# Side-chain replacements in a minibinder against a HicB-like antitoxin domain

The target is a bacterial HicB-like antitoxin domain-containing protein, with the sequence: MKKDLTYFESLPWRVIIDPERQDDGSVIFVASHPDFDGVLGTGETPEEALTDLYAARRSMIEALLAEGYPVPEPTVTPFAVE

The starting design is a minibinder of 93 residues: RPDVRIRRHADGSVAVEFPAPATGPVEVIDVTHPADDLSLRARRVPAAAGAVYLLEARRGGLERRLAAYPPPSSSRIVVLIDPDFRRFRIAVR

Co-folded model of the target and the binder:
Amino acid sequence: MKKDLTYFESLPWRVIIDPERQDDGSVIFVASHPDFDGVLGTGETPEEALTDLYAARRSMIEALLAEGYPVPEPTVTPFAVE
Amino acid sequence: RPDVRIRRHADGSVAVEFPAPATGPVEVIDVTHPADDLSLRARRVPAAAGAVYLLEARRGGLERRLAAYPPPSSSRIVVLIDPDFRRFRIAVR
């Protein structure tokens, strides 16, 4: 099986979205994948942060594939979440 | 020389922290820490909103290729490496 961008983007990545309070009292959101270190997204809403994470993840996967670097895969369990 | 910080933890893991700007000049990152038989090299490749840092870490005769994609607000990468690469973490700051 060829593991290309579509393959990695279809995997069941877990997502964590954390609110972070800034010095001016405003809140930003930081989205990350526990199983994909080194990539994250940010935004003024959880949805914006998630969209940003997916764009960053796509760019990361493209760079890793182009350079022959390994792309991580999420841990899958019998009760895995979407 | 780049501002590199190295910290050994009690469990034998070693954290290596170095500058990783998304844009602008970047110095070659080539870190050697002989006490832990550790080396780390980093290079930057362009990406849509900045740059991906491609890393090659070696410790105790083992090698791992790693990567980070720092957001524009970040300027540093931290790599945590245990002696047998059973645990490692990459964080951006």

The site on the target combines a helical face, including Ala56, Ser59, Met60, Ala63, Leu64 and Glu67, with loop residues on either side: Asp37, Gly38 and Leu40, and Gly68, Tyr69 and Pro70. The binder meets it mainly with β-strands and the loop carrying its own Tyr69. All structures and outcomes described here are computed, and none has been tested by experiment. Each step is compared with the parent, the best design up to that point.

1. D37L is predicted to strengthen binding. Position 37 lies in a binder loop, and neither aspartate nor leucine keeps a steady contact with the target, so the contacts do not explain the gain. Removing a negative charge might suit this acidic target, or might alter the loop itself. The variant becomes the parent.

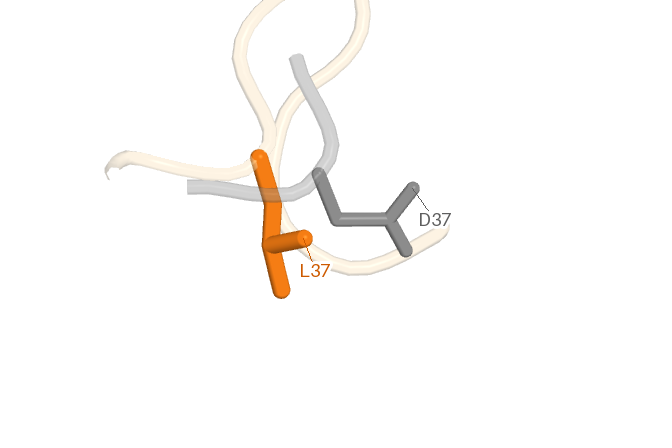
The binder's D37L, with the old side chain in gray and the new in orange; target residues, blue in the close-ups, are too distant to appear here. Throughout, dashed lines are the polar contacts of just the one model drawn; the description keeps to bonds found in a majority of the models.

2. A67G+I90P is expected to be a much weaker binder. In the parent, Ala67 on strand 6 rests against the target's Met60, while Ile90 on strand 8 lies against the target's Asp37 and shares a backbone hydrogen bond with its Gly38. The variant has no reliable placement on the target. Glycine removes a packing methyl group, and proline lacks the amide hydrogen used in backbone pairing, so either could be responsible. The parent is kept.

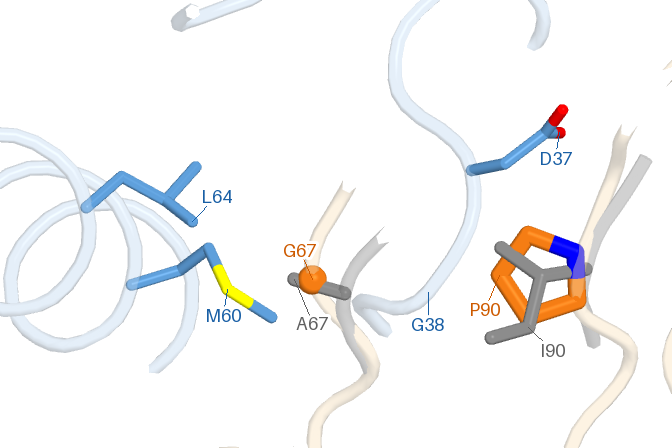
A67G+I90P beside the target's Asp37, Gly38, Met60 and Leu64.

3. L54W+E56D is far less likely to bind, by the model, and is discarded. Both positions are on binder strand 5, where Leu54 fits against the target's Glu67 and Tyr69, and Glu56 only grazes that tyrosine. No convincing complex emerges for the variant. Tryptophan may be too large for the space leucine fills, although the shorter, less strand-friendly aspartate could also contribute.

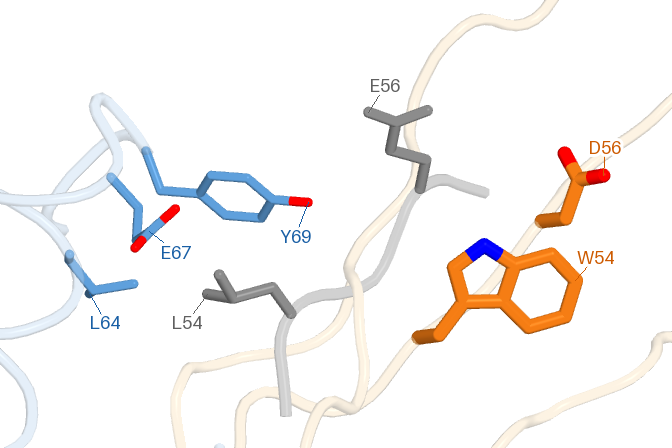
L54W+E56D overlaid on the parent's pose, with the target's Leu64, Glu67 and Tyr69.

4. A48P+I90P is computed to be strongly unfavorable. The binder's loop residue Ala48 makes only slight contact with the target's Ser59, whereas Ile90 pairs through its backbone with the target's Gly38. With both prolines present, the binding arrangement becomes uncertain. The recurrence of I90P from step 2 casts suspicion on it, but a stiffened loop at position 48 may also be costly. Neither replacement is retained.

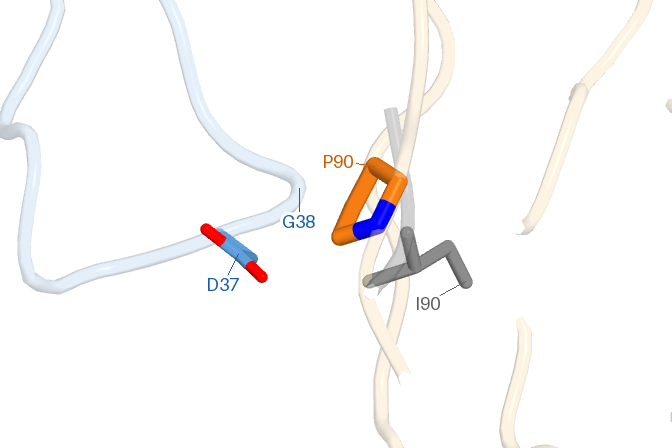
I90P superimposed on the parent's pose, near the target's Asp37 and Gly38.

5. A48P+L66G is predicted to bind much more weakly and is set aside. In the parent, Ala48 brushes the target's Ser59, and Leu66 on strand 6 brushes the target's Tyr69. Such marginal contacts do not explain why the model can no longer place the binder with confidence. Proline restricts the backbone and glycine loosens it, so a change in the binder's shape is possible.

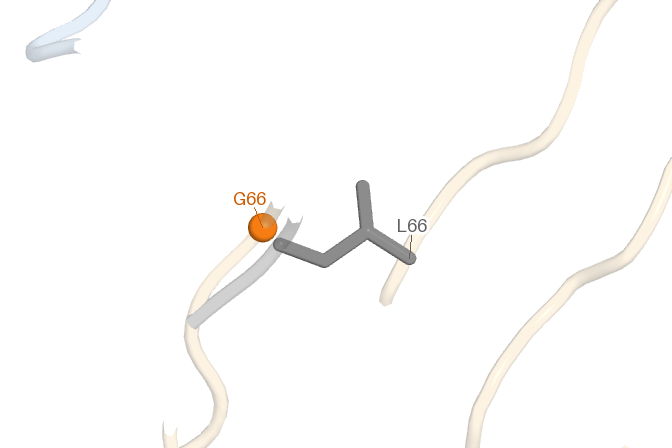
L66G overlaid on the parent's pose, with no target residue near enough to show.

6. L54G+F88M is predicted to weaken binding severely. Glycine removes the side chain that the binder's Leu54 sets against the target's Glu67 and Tyr69, while Phe88 on strand 8 has only a glancing contact with the target's Asp37. The variant finds no dependable pose. Lost packing at position 54 is the more obvious explanation, though the pair does not isolate it. The parent stands.

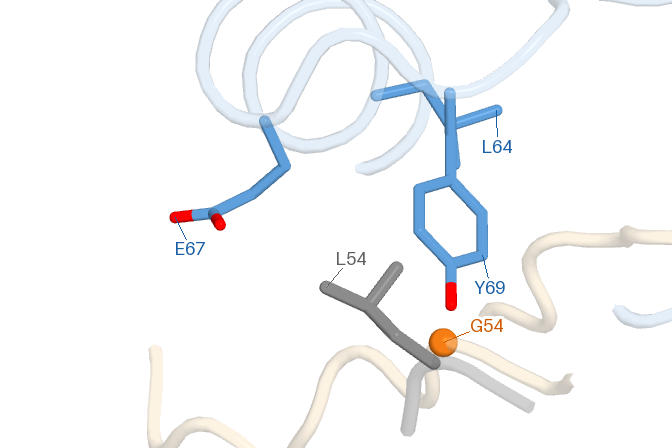
L54G superimposed on the parent's pose, facing the target's Leu64, Glu67 and Tyr69.

7. Y69F is expected to be a far weaker binder and is not adopted. The binder's Tyr69 lies in a loop, spreading its side chain over the target's Ala56, Ser59 and Met60 and forming a backbone hydrogen bond with the target's Gly38. Phenylalanine keeps the ring and the backbone groups, yet the complex is no longer well defined. The hydroxyl therefore appears to matter, although the contacts do not show why.

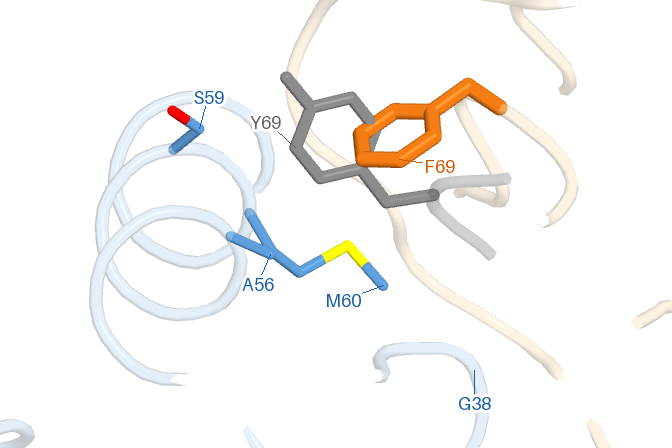
Y69F overlaid on the parent's pose, among the target's Gly38, Ala56, Ser59 and Met60.

8. A49R is predicted to leave binding about the same. Ala49, in a binder loop, has no lasting contact with the target, whereas the long, positively charged arginine reaches the target's Asp52 and forms a salt bridge. An exposed ion pair may gain little once the costs of shedding water and ordering a flexible side chain are paid. The parent is unchanged.

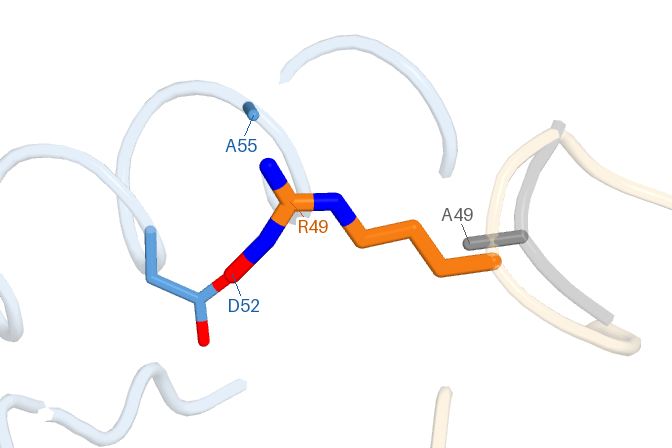
A49R near the target's Asp52 and Ala55.

9. A67F+R89E is computed to be highly unfavorable. In the parent, Ala67 sits against the target's Met60, and Arg89 on strand 8 both leans on the target's Asp37 and forms a salt bridge with it. The variant cannot be positioned reliably. Phenylalanine may crowd a space suited to a methyl group, and glutamate would turn attraction to that aspartate into repulsion. Their shares cannot be separated, and both are dropped.

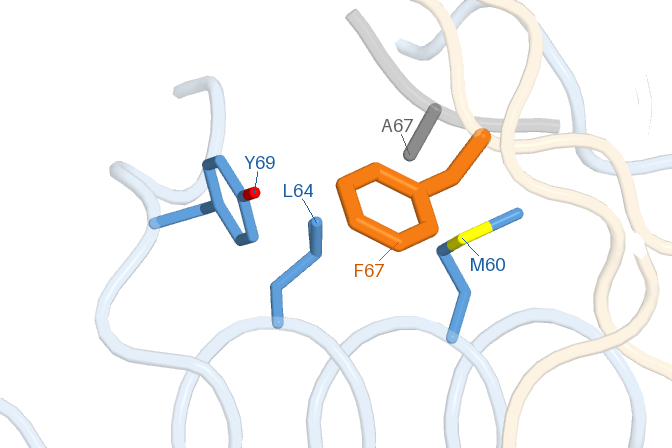
A67F beside the target's Met60, Leu64 and Tyr69.

10. A49R+L66G is predicted to bind more tightly. The binder's Arg49 again bridges to the target's Asp52, where alanine made no steady contact, and Gly66, like the leucine before it, only skims the target's Tyr69. The binder's Ile90 loses its packing against the target's Asp37 but keeps backbone hydrogen bonds to that loop. Since A49R alone was neutral, the gain seems to require Gly66, perhaps through a small adjustment of strand 6 that the contacts do not reveal. This also makes A48P the likelier culprit in step 5. Both replacements join D37L in the new parent.

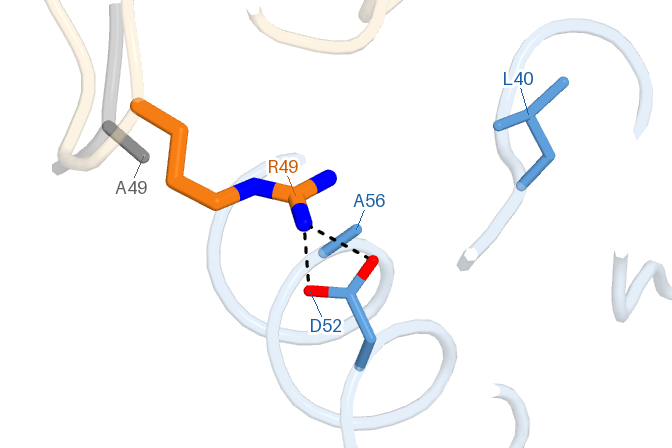
A49R with the target's Leu40, Asp52 and Ala56.

11. R65Q makes the design far less likely to bind, by the model. The binder's Arg65, on strand 6, donates a hydrogen bond to the backbone of the target's Gly68 and lies along the target's Tyr69 and Pro70. With glutamine, no clear binding mode remains. Glutamine can donate hydrogen bonds, but it is shorter and uncharged, and probably cannot fill both roles. Arginine stays.

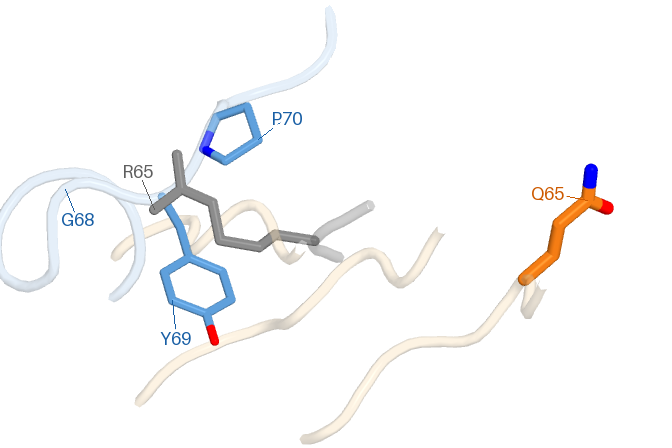
R65Q overlaid on the parent's pose, beside the target's Gly68, Tyr69 and Pro70.

12. A48H is predicted to weaken binding greatly and is rejected. The binder's Ala48 only just reaches the target's Ser59, so lost contact hardly accounts for the variant's uncertain placement. Together with the proline variants, this suggests that the loop needs a small residue without proline's backbone constraints.

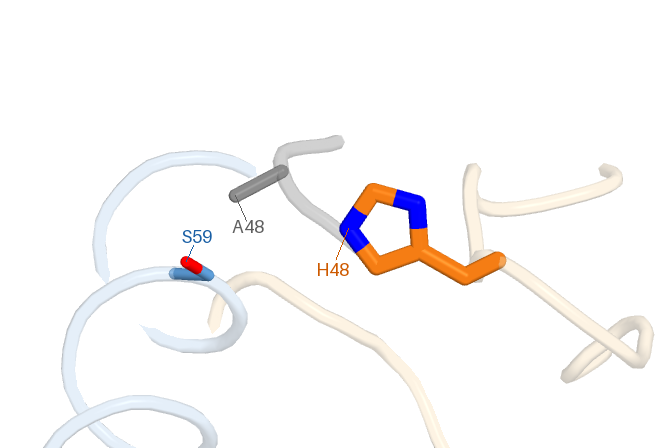
A48H superimposed on the parent's pose, next to the target's Ser59.

13. R65H+I90E is expected to be a much weaker binder. Histidine lacks the reach with which the binder's Arg65 spans the target's Gly68, Tyr69 and Pro70. Glutamate could in principle preserve the backbone hydrogen bonds from position 90 to the target's Asp37 and Gly38, but it brings a negative charge close to that aspartate. Either effect might explain the absence of a credible complex, and the parent is retained.

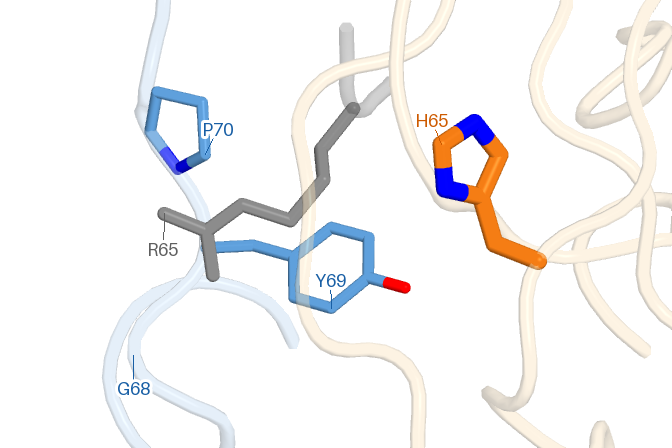
R65H overlaid on the parent's pose, with the target's Gly68, Tyr69 and Pro70.

14. R49K+L55N is predicted to bind far more weakly and goes no further. In the parent, Arg49 pairs with the target's Asp52, and Leu55 on strand 5 makes a backbone hydrogen bond to the target's Tyr69. The variant's pose is unresolved. Lysine keeps the charge, and alanine was tolerated at position 49 earlier, so suspicion falls on the polar asparagine, which may unsettle the strand.

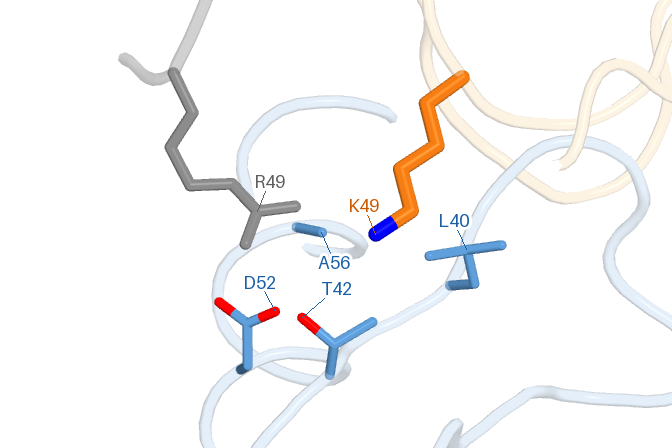
R49K superimposed on the parent's pose, near the target's Leu40, Thr42, Asp52 and Ala56.

15. R49I+L55Q is computed to be very unfavorable. Isoleucine cannot form the salt bridge to the target's Asp52, and glutamine puts a polar side chain on the residue whose backbone bonds to the target's Tyr69. Again the model cannot settle on an arrangement. The shared pattern with step 14 suggests that binder position 55 needs a hydrophobic residue, though it is never changed alone. The parent remains.

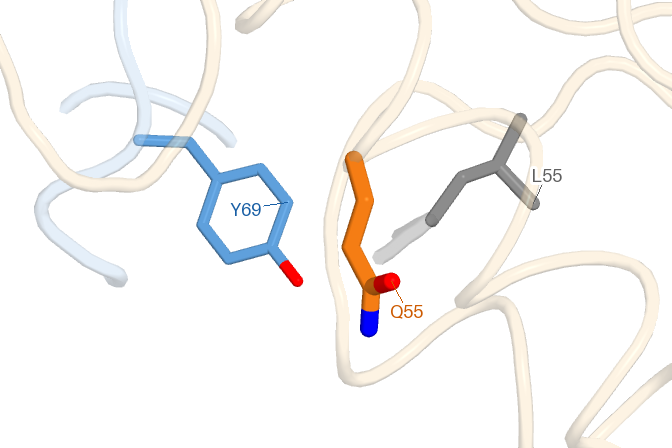
L55Q overlaid on the parent's pose, beside the target's Tyr69.

16. V45L+V52A is much less likely to bind, by the model, and is not kept. On binder strand 4, Leu45 maintains the contact that valine made with the target's Glu67. On strand 5, Val52 covered the target's Met60 and Ala63, whereas alanine loses the methionine and scarcely reaches Ala63. The backbone hydrogen bond from the binder's Leu55 to the target's Tyr69 also disappears. Reduced hydrophobic packing is a plausible cause, although the larger Leu45 could also shift the strands.

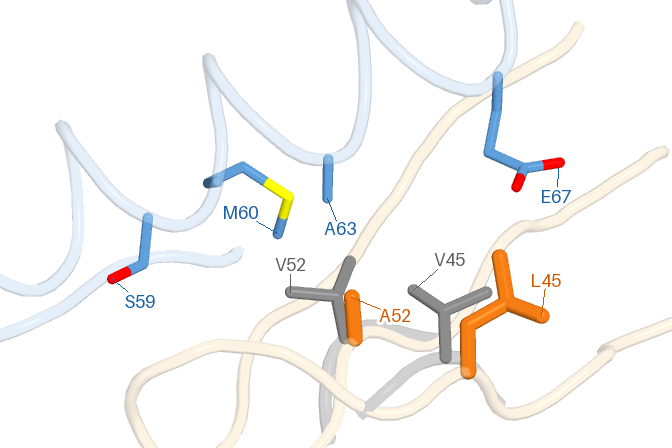
V45L+V52A against the target's Ser59, Met60, Ala63 and Glu67.

17. E56D+F88Y is predicted to weaken binding sharply, so the parent is kept. The binder's Glu56 and Phe88 lie at the margins, lightly touching the target's Tyr69 and Asp37, respectively. These contacts do not explain why such conservative replacements leave no trustworthy pose. Both positions also changed in earlier unfavorable pairs, and they may help support the binder's fold.

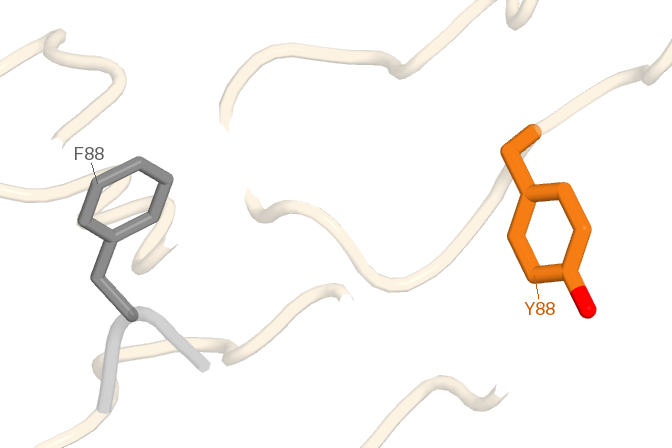
F88Y superimposed on the parent's pose, with no target residue close enough to be drawn.

18. R65F is expected to be a far weaker binder and is discarded. An aromatic ring might lie against the target's Tyr69 and Pro70, but it cannot supply arginine's hydrogen bond to the target's Gly68, and the binder's placement becomes doubtful. With the glutamine result, this suggests that position 65 needs length, hydrogen bonding and perhaps charge together.

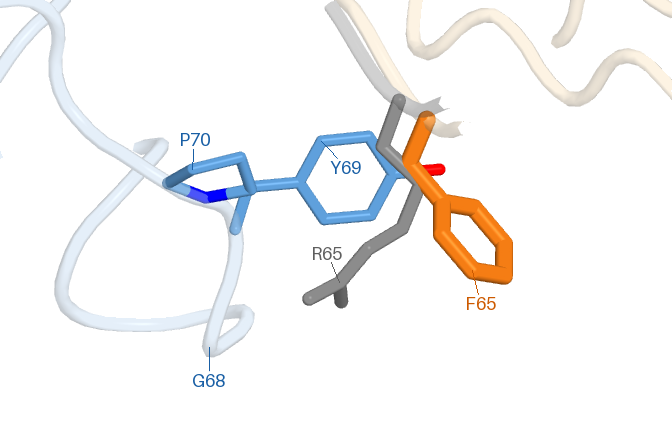
R65F overlaid on the parent's pose, facing the target's Gly68, Tyr69 and Pro70.

19. R43P+L54M is predicted to bind much more weakly. In the parent, Arg43 on strand 4 forms a salt bridge with the target's Glu67, while Leu54 nestles against that glutamate and the target's Tyr69. The variant yields no well-supported complex. Proline removes the charge and probably distorts the strand, so the milder methionine replacement cannot be judged separately. Neither is carried forward.

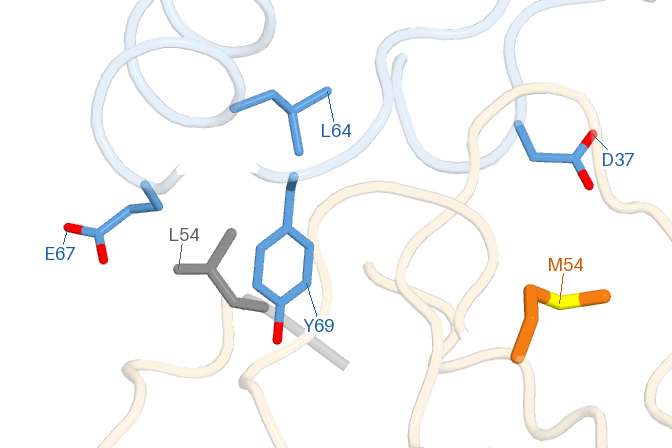
L54M superimposed on the parent's pose, with the target's Asp37, Leu64, Glu67 and Tyr69.

The best design overall is that of step 10, carrying D37L+A49R+L66G. It has a confidently modelled interface and is predicted to bind far more tightly than the starting design. Its sequence is: RPDVRIRRHADGSVAVEFPAPATGPVEVIDVTHPADLLSLRARRVPAARGAVYLLEARRGGLERRGAAYPPPSSSRIVVLIDPDFRRFRIAVR

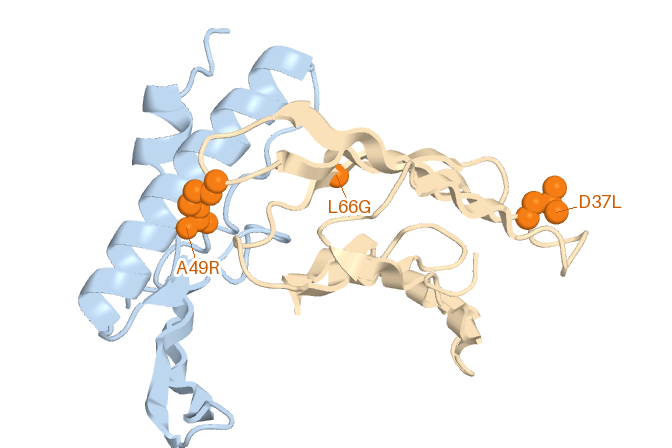
The final complex, with the target in pale blue, the binder in pale orange and the side chains that differ from the start as orange spheres.

Against this target, the predictions favor a closely fitted, largely hydrophobic center. The binder's Val52, Ala67 and Tyr69 cover the helix around the target's Met60, with tyrosine preferred to phenylalanine, while Val45 and Leu54 meet the target's Glu67. The binder's Pro71 and Val92 cover the target's Leu40, although neither was varied. Backbone hydrogen bonds from binder positions 55, 69 and 90 secure the target's loops, and leucine at 55 and isoleucine at 90 appear best left in place.

Around this center, the predictions favor arginines. The clearest case is the binder's Arg65, against the target's Gly68, Tyr69 and Pro70. Arg43, Arg49 and Arg89 pair with the target's Glu67, Asp52 and Asp37, respectively, though Arg49 is part of a predicted gain only alongside Gly66. Away from close contact, binder position 37 favors leucine over aspartate. The model disfavors replacing the binder's Ala48 and, on the less certain evidence of paired replacements, prolines in the contacting strands, acidic residues near the target's Asp37, polar residues at position 55 and marked changes in size at positions 52, 54 and 67.